# Side-chain preferences of a nanobody designed against ribosomal protein bS20

## The sequences and the site

The target is the bacterial small ribosomal subunit protein bS20: MPRHESAKKRMRQNEKRQKRNKSQKSRVRTKIKTLRSLDDKEEAEELLNDVKGDLDRLAAKGIIHENKAANRKSKLEKHVDALE

The starting binder is a nanobody (VHH): EVQLVESGGGLVQPGGSLRLSCAASGFPFPFRSMSWVRQAPGKGLEWIGRINHRQGTRYNPSLKSLVTISRDNSKNTLYLQMNSLRAEDTATYYCARGVDLIGGELHTKGAYWGQGTTVTVSS

Folding the sequences together gives this model.
Amino acid sequence: MPRHESAKKRMRQNEKRQKRNKSQKSRVRTKIKTLRSLDDKEEAEELLNDVKGDLDRLAAKGIIHENKAANRKSKLEKHVDALE
Amino acid sequence: EVQLVESGGGLVQPGGSLRLSCAASGFPFPFRSMSWVRQAPGKGLEWIGRINHRQGTRYNPSLKSLVTISRDNSKNTLYLQMNSLRAEDTATYYCARGVDLIGGELHTKGAYWGQGTTVTVSS
């Protein structure tokens, strides 16, 4: 029946999207863990700029909520500002 | 455990070129800045340069015309290309994480170092 083929296609596309979103979130989490481990302010500032862009992109794509992105950016900025 | 393994050293004639490699493991290499440092026999450490996670480089001014630092994040490998080598470039070359030259001062607190690879420039 054609109806089952259409539903299978939608499920397969949703699974690919969910996998991509999970991978993107995981990569950002690893960057954040790395950033929190840095002692050098210059290295931390460079990585922070990258992480802030990543969080904005995740929020723009609807992968995370805007409030979560803004809160995370603020906490990380304070962390980096306190170095050296 | 963090591991940095340098390779590619050896004997090279004056005027020659050489590319050193550093295989990294045990940490998220693509997100970390990396440095090359060398030590000539009987001399102190000399910082060569640094490459950040987005391929931005900074070099020792006295060496910047002779060296190029690059990285391949898919292979977790750091590279040092050296050209127009001279006898004074004879040294042990180290790959390092957490080393930087800031305000003329070499900062090494918390650094991880490789074993080094020896380059000898001789006729």
């Amino acid at each position: 029946m054609p109806r089952h083929e259409s539903a299978k296609k939608r499920m397969r596309q949703n699974e690919k999207r969910q996998k991509r979103n999970k991978s993107q979130k995981s990569r950002v989490r690893t960057k954040i863990k790395t950033l929190r481990s840095l002692d050098d302010k210059e290295e931390a500032e460079e990585l922070l700029n990258d992480v802030k862009g990543d969080l904005d992109r995740l929020a723009a794509k609807g992968i995370i909520h805007e409030n979560k992105a803004a809160n995370r950016k603020s906490k990380l900025e304070k962390h980096v500002d306190a170095l050296e | 455990e963090v591991q940095l393994v340098e390779s590619g050293g050896g004997l090279v004639q004056p005027g020659g070129s050489l590319r050193l490699s550093c295989a990294a493991s045990g940490f998220p290499f693509p997100f970390r800045s990396m440095s090359w440092v060398r030590q000539a026999p009987g001399k102190g450490l000399e910082w060569i340069g640094r490459i950040n996670h987005r391929q931005g480089t900074r070099y020792n001014p006295s060496l910047k015309s002779l060296v190029t630092i690059s990285r391949d994040n898919s292979k977790n490998t750091l590279y040092l290309q050296m050209n127009s080598l001279r006898a004074e470039d004879t040294a042990t070359y180290y790959c390092a994480r957490g080393v930087d030259l800031i305000g003329g001062e070499l900062h090494t607190k918390g650094a991880y170092w490789g074993q080094g690879t020896t380059v000898t420039v001789s006729s």

Residues are numbered sequentially along each chain, without an antibody numbering scheme. All structures and binding effects described here are computed, and none has been measured.

The site is mostly helical. At one end, the target presents Arg27, Thr30, Lys31 and Thr34. A loop carrying Leu38 and Asp40 then leads to an acidic helical face formed by Glu42, Glu43, Glu46 and Asp50, together with the hydrophobic Leu47. The nanobody's CDR1 spans the site from target Arg27 to Glu43, CDR2 lies along the acidic face, and CDR3 approaches target Asp40 and Glu42.

Every mutation is in the binder. Each variant is built on, and compared with, the best design up to that point, called the parent.

## CDR1 and target Glu43

The first mutation, S33A, replaces a CDR1 serine that rests against target Glu43 and hydrogen-bonds to it through the backbone. The variant is expected to be a stronger binder and becomes the parent. Ala33 makes the same contacts, so these do not explain the gain. Possibly a methyl group is easier to bury here than a hydroxyl, which must give up its bonds to water.

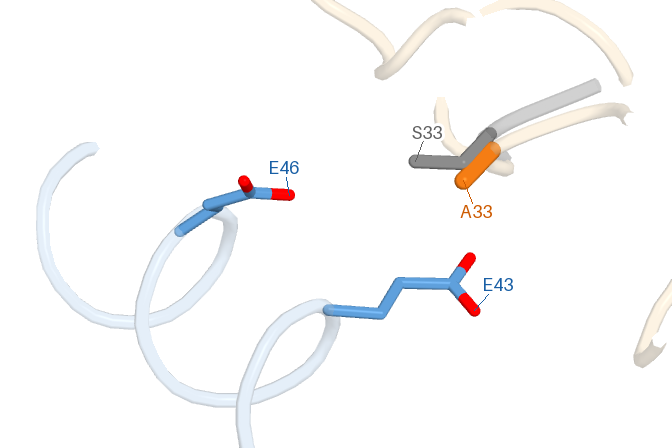
S33A beside target Glu43 and Glu46, with the old side chain in gray, the new one in orange and target residues in blue. Throughout, dashed lines are the polar contacts of just the one model drawn; the discussion ignores those that don't recur across predictions.

At the same position, A33H puts an imidazole ring where alanine meets target Glu43. The result is a large predicted loss, and alanine stays. The complex can no longer be modelled reliably, leaving no new contacts to inspect. A rigid ring so near the backbone may be hard to fit without disturbing the hydrogen bond.

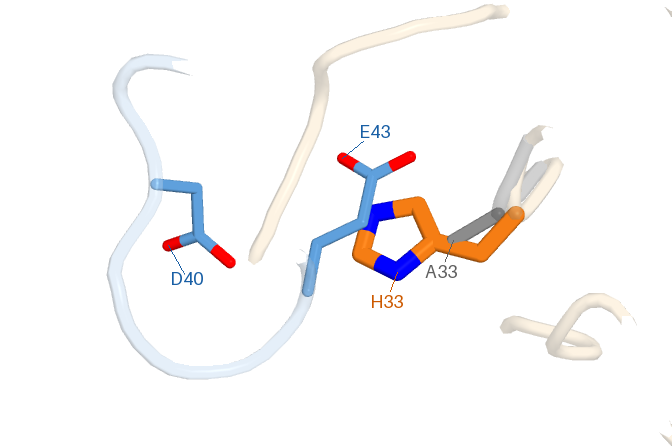
A33H with target Asp40 and Glu43.

The neighbouring binder residue, Arg32, lies against target Thr34 and Leu38 and forms a salt bridge with Glu43. With R32N, the nanobody is expected to be a much weaker binder, and the mutation is dropped. No dependable binding geometry emerges. Asparagine is short and neutral, so it probably cannot replace a side chain that delivers a positive charge to the glutamate.

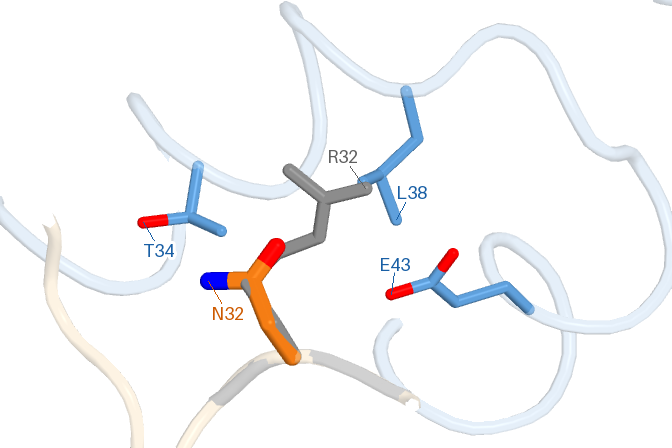
R32N superimposed on the parent's pose, with target Thr34, Leu38 and Glu43.

## The flanking positions and the acidic helix

The next variant combines P28H in CDR1 with D100R in CDR3. Binder Pro28 only grazes target Thr34, while binder Asp100 sits near the like charges of target Asp40 and Glu42. Together the mutations bring a large predicted loss, and neither is kept. The nanobody's placement becomes uncertain. Although the charge reversal looks favorable on paper, either substitution could alter the shape of its loop, and their effects cannot be separated.

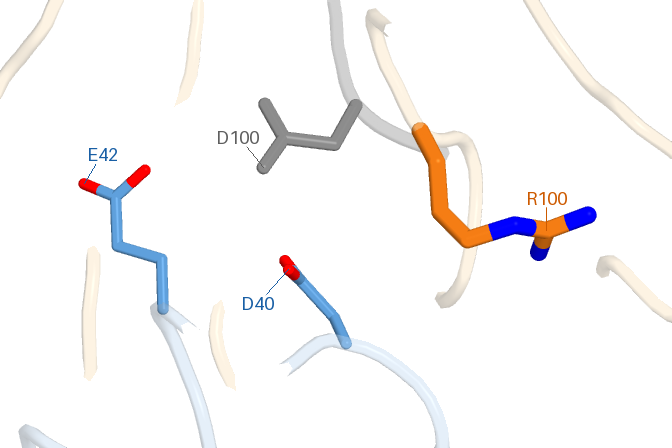
D100R overlaid on the parent's pose, with target Asp40 and Glu42.

In CDR2, H53K is paired with R58Y. Binder His53 nestles among target Glu46, Leu47 and Asp50, and binder Arg58 forms a salt bridge with target Glu42. A much weaker binder is expected, so the parent stands. With no reliable model of the complex, the cause is open: lysine lacks the flat surface of a ring, tyrosine lacks the charge for a salt bridge, and either or both may matter.

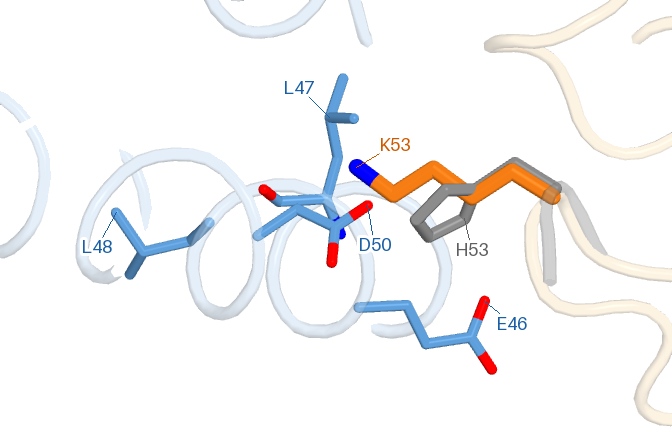
H53K placed on the parent's pose, with target Glu46, Leu47, Leu48 and Asp50.

## CDR1 and the helix carrying target Arg27

Binder Phe31 lays its ring against target Arg27, Thr30 and Lys31. F31T exchanges it for a small, branched, polar side chain. The predicted loss is large, and phenylalanine is retained. The variant has no well-defined bound position. Arginine and lysine have long hydrocarbon stems beneath their charged tips, and the ring probably covers these in a way threonine cannot.

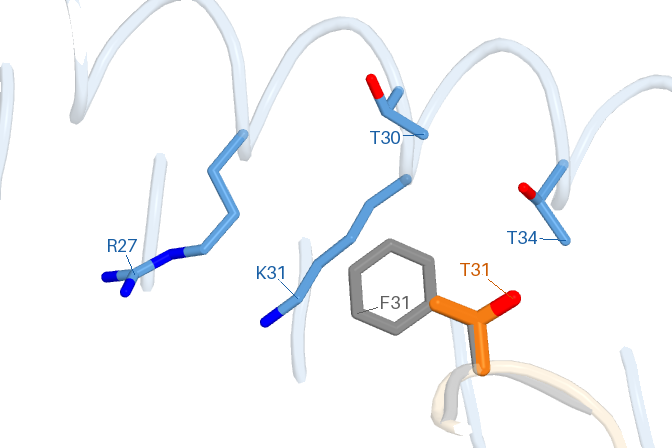
F31T superimposed on the parent's pose, with target Arg27, Thr30, Lys31 and Thr34.

F31S replaces the same ring, on the same target patch, with unbranched serine. This variant is also expected to be a far weaker binder and is set aside. Its placement is again unresolved. That serine and threonine fare alike suggests the trouble lies in the missing ring surface more than in threonine's branching.

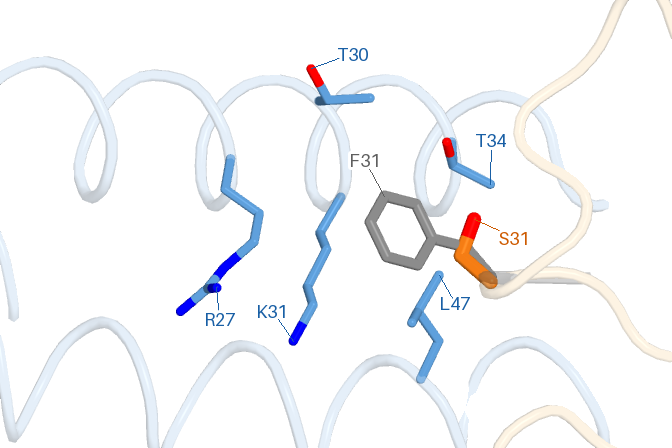
F31S overlaid on the parent's pose, with target Arg27, Thr30, Lys31, Thr34 and Leu47.

F31Y adds a hydroxyl to that ring and comes with R50G, which removes a CDR2 arginine bridging target Glu42 and Glu46. The pair gives a large predicted loss and is not carried forward. No trustworthy complex is obtained. Glycine gives up the salt bridges and may loosen the backbone, while the hydroxyl may fit poorly, so the effect of tyrosine alone remains unknown.

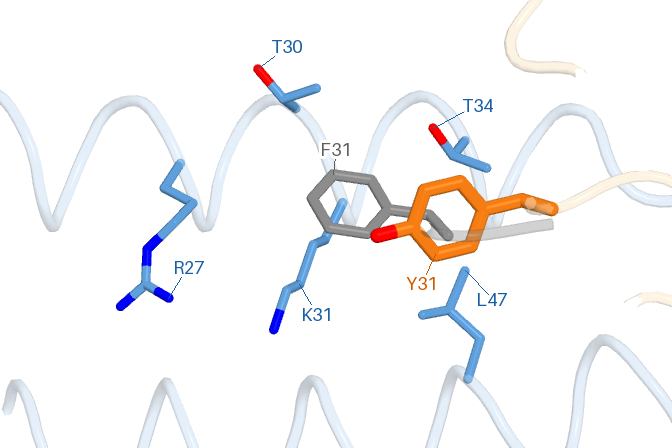
F31Y with target Arg27, Thr30, Lys31, Thr34 and Leu47.

P30E introduces an acid at binder Pro30, a CDR1 residue with no persistent target contact. The predicted gain is large, and the new parent carries both P30E and S33A. Binder Glu30 forms a salt bridge with target Arg27. The likely benefit is that an idle position now complements the basic end of the site, although removing proline may also let the loop settle differently.

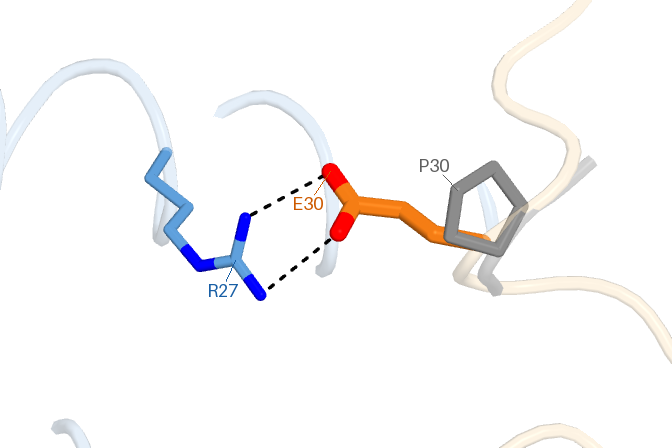
P30E with target Arg27.

## The target loop and the acidic face

R32Y and L101Y introduce tyrosines into CDR1 and CDR3. Binder Arg32 contacts target Thr34 and Leu38 and pairs with Glu43, whereas binder Leu101 has no lasting contact. The variant is expected to be a much weaker binder and is discarded. Tyr32 still lies against target Thr34 and Leu38 and adds a hydrogen bond to Ser37, but the salt bridge is gone. Binder Tyr101 remains unengaged. The new hydrogen bond may be poor compensation for the lost charge pair.

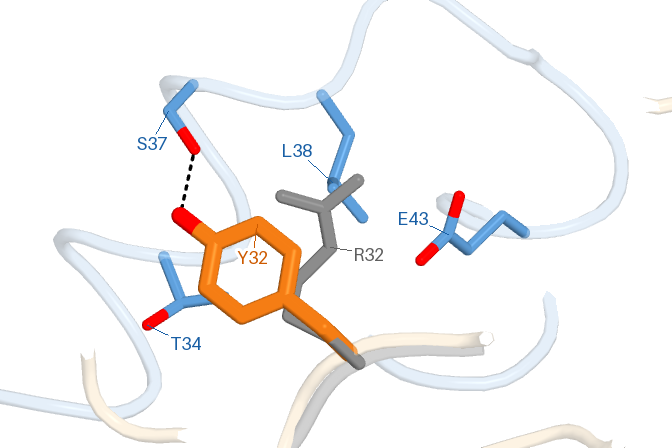
R32Y with target Thr34, Ser37, Leu38 and Glu43.

N52D and R54W both alter CDR2. In the current parent, Asn52 touches and hydrogen-bonds to target Glu46, and Arg54 lies against target Asp50 in a salt bridge. A large predicted loss follows, leaving the parent unchanged. The bound arrangement is too uncertain to read. Aspartate would face a like charge where asparagine could donate a hydrogen bond, and tryptophan trades a charge for bulk, so either could contribute.

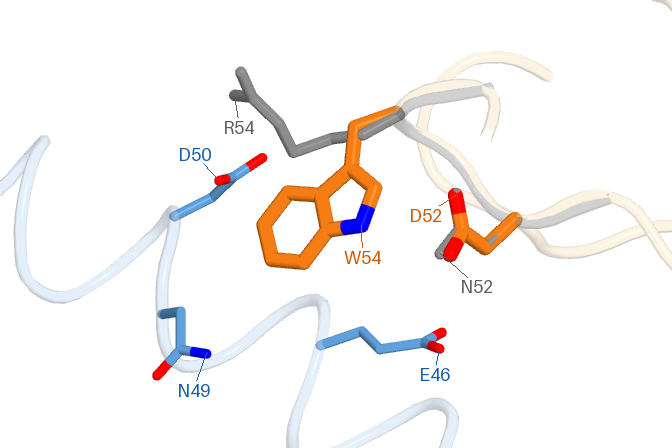
R54W and N52D placed on the parent's pose, with target Glu46, Asn49 and Asp50.

L101Y is next made alone, at the CDR3 leucine that has no regular partner on the target. Predicted binding is essentially unchanged, and leucine is kept. The tyrosine finds no stable contact either. This points to R32Y as the main source of the loss when the two were combined.

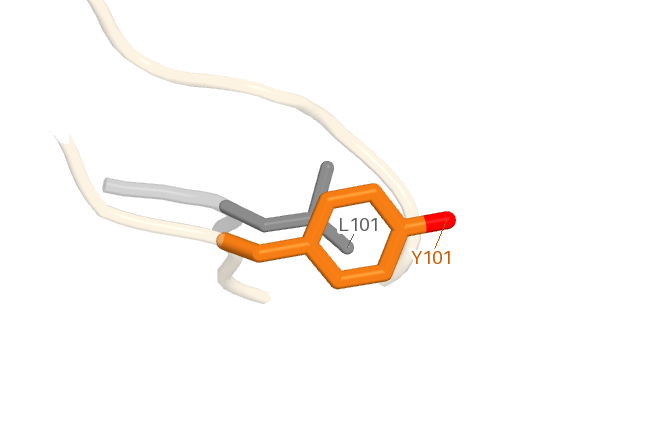
L101Y, with no target residue near enough to be drawn.

A33R puts a long, charged side chain in place of the CDR1 alanine that touches target Glu43 and bonds to it through the backbone. There is no clear predicted gain or loss, so alanine remains. Arg33 preserves those contacts and forms salt bridges with target Asp40 and Glu42, but binder Arg50 loses its bridge to target Glu46. These changes may cancel. Size alone does not seem to exclude a residue here, since flexible arginine is accommodated where histidine, in an earlier parent, was not.

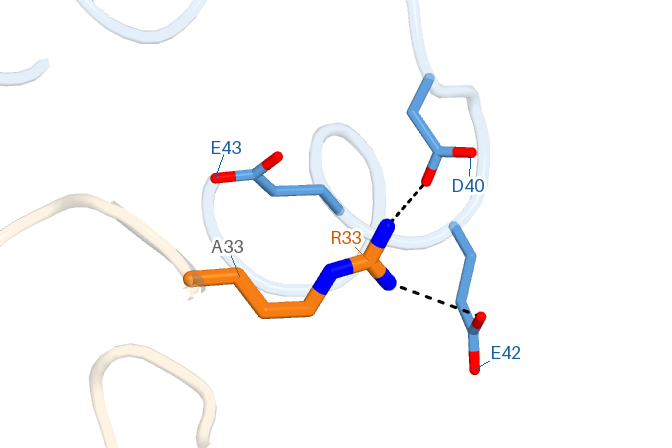
A33R with target Asp40, Glu42 and Glu43.

R58E reverses the charge of the CDR2 arginine paired with target Glu42. The nanobody is expected to be a weaker binder, and arginine is retained. Binder Glu58 sits close to the same target glutamate, so an attraction has probably become a repulsion.

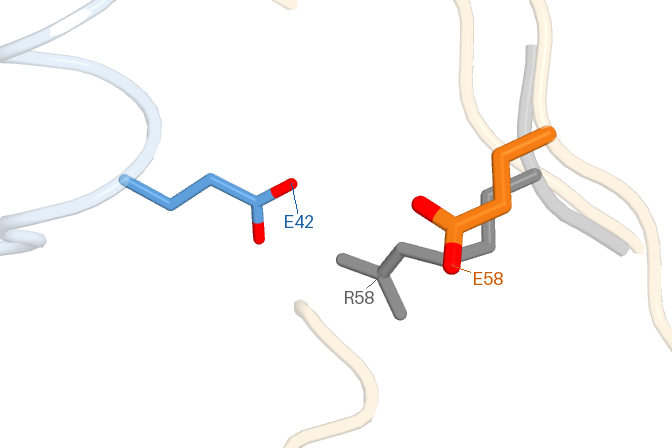
R58E with target Glu42.

H53F changes the CDR2 ring that rests on target Glu46, Leu47 and Asp50 and, in this parent, hydrogen-bonds to Asp50. Binding is predicted to stay about level, and the mutation is not adopted. Phe53 touches the same residues without the hydrogen bond. The ring's fit may matter more than that bond, or added hydrophobic contact may make up for it.

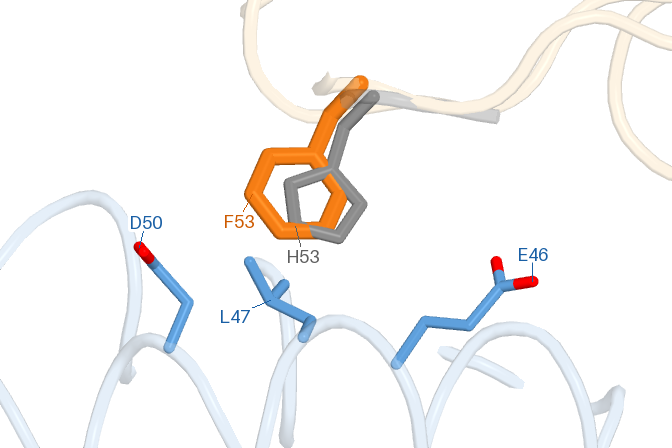
H53F with target Glu46, Leu47 and Asp50.

R54S shortens the CDR2 residue that forms a salt bridge with target Asp50, while I102K places a charge at a CDR3 position that only brushes target Asp40. The combination yields a predicted gain, and both mutations are kept. Binder Ser54 makes no sustained contact, and binder Lys102 forms a salt bridge with target Asp40. The new pairing plausibly outweighs the one surrendered, but neither mutation is tested alone. The result does suggest that binder Arg54 is dispensable in this setting.

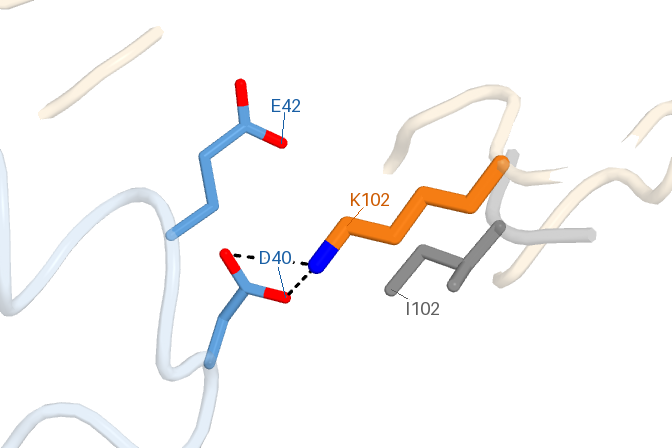
I102K with target Asp40 and Glu42.

## The interface as a whole

The best design carries P30E, S33A, R54S and I102K. It is expected to be a much stronger binder than the starting nanobody, and its interface is modelled with confidence.

Its sequence is: EVQLVESGGGLVQPGGSLRLSCAASGFPFEFRAMSWVRQAPGKGLEWIGRINHSQGTRYNPSLKSLVTISRDNSKNTLYLQMNSLRAEDTATYYCARGVDLKGGELHTKGAYWGQGTTVTVSS

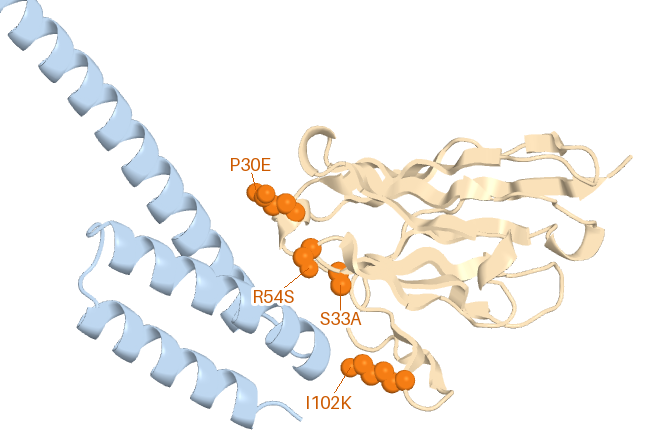
The final complex, with the target in pale blue, the binder in pale orange and the side chains that differ from the start as orange spheres.

The predictions favor a binder whose charges mirror the site, with glutamate at position 30 facing target Arg27 and positive residues facing the acidic stretch. Binder Arg32 pairs with target Glu43, Arg50 with target Glu42 and Glu46, Arg58 with target Glu42, and Lys102 with target Asp40. Single mutations support the choices at positions 30, 32 and 58, whereas the case for Arg50, Lys102 and the hydrogen-bonding Asn52 rests on contacts and paired mutations.

Between these charges, the predictions favor phenylalanine at binder position 31, a ring such as histidine or phenylalanine at 53, and alanine or arginine at 33. They argue against small polar residues at 31, neutral replacements at 32, histidine at 33 and an acid at 58, and more tentatively against an acid at 52. Positive charge is not rewarded everywhere, and the best design still has Asp100 near the target's acids. An added charge appears most useful where it reaches a partner while leaving the central contacts intact.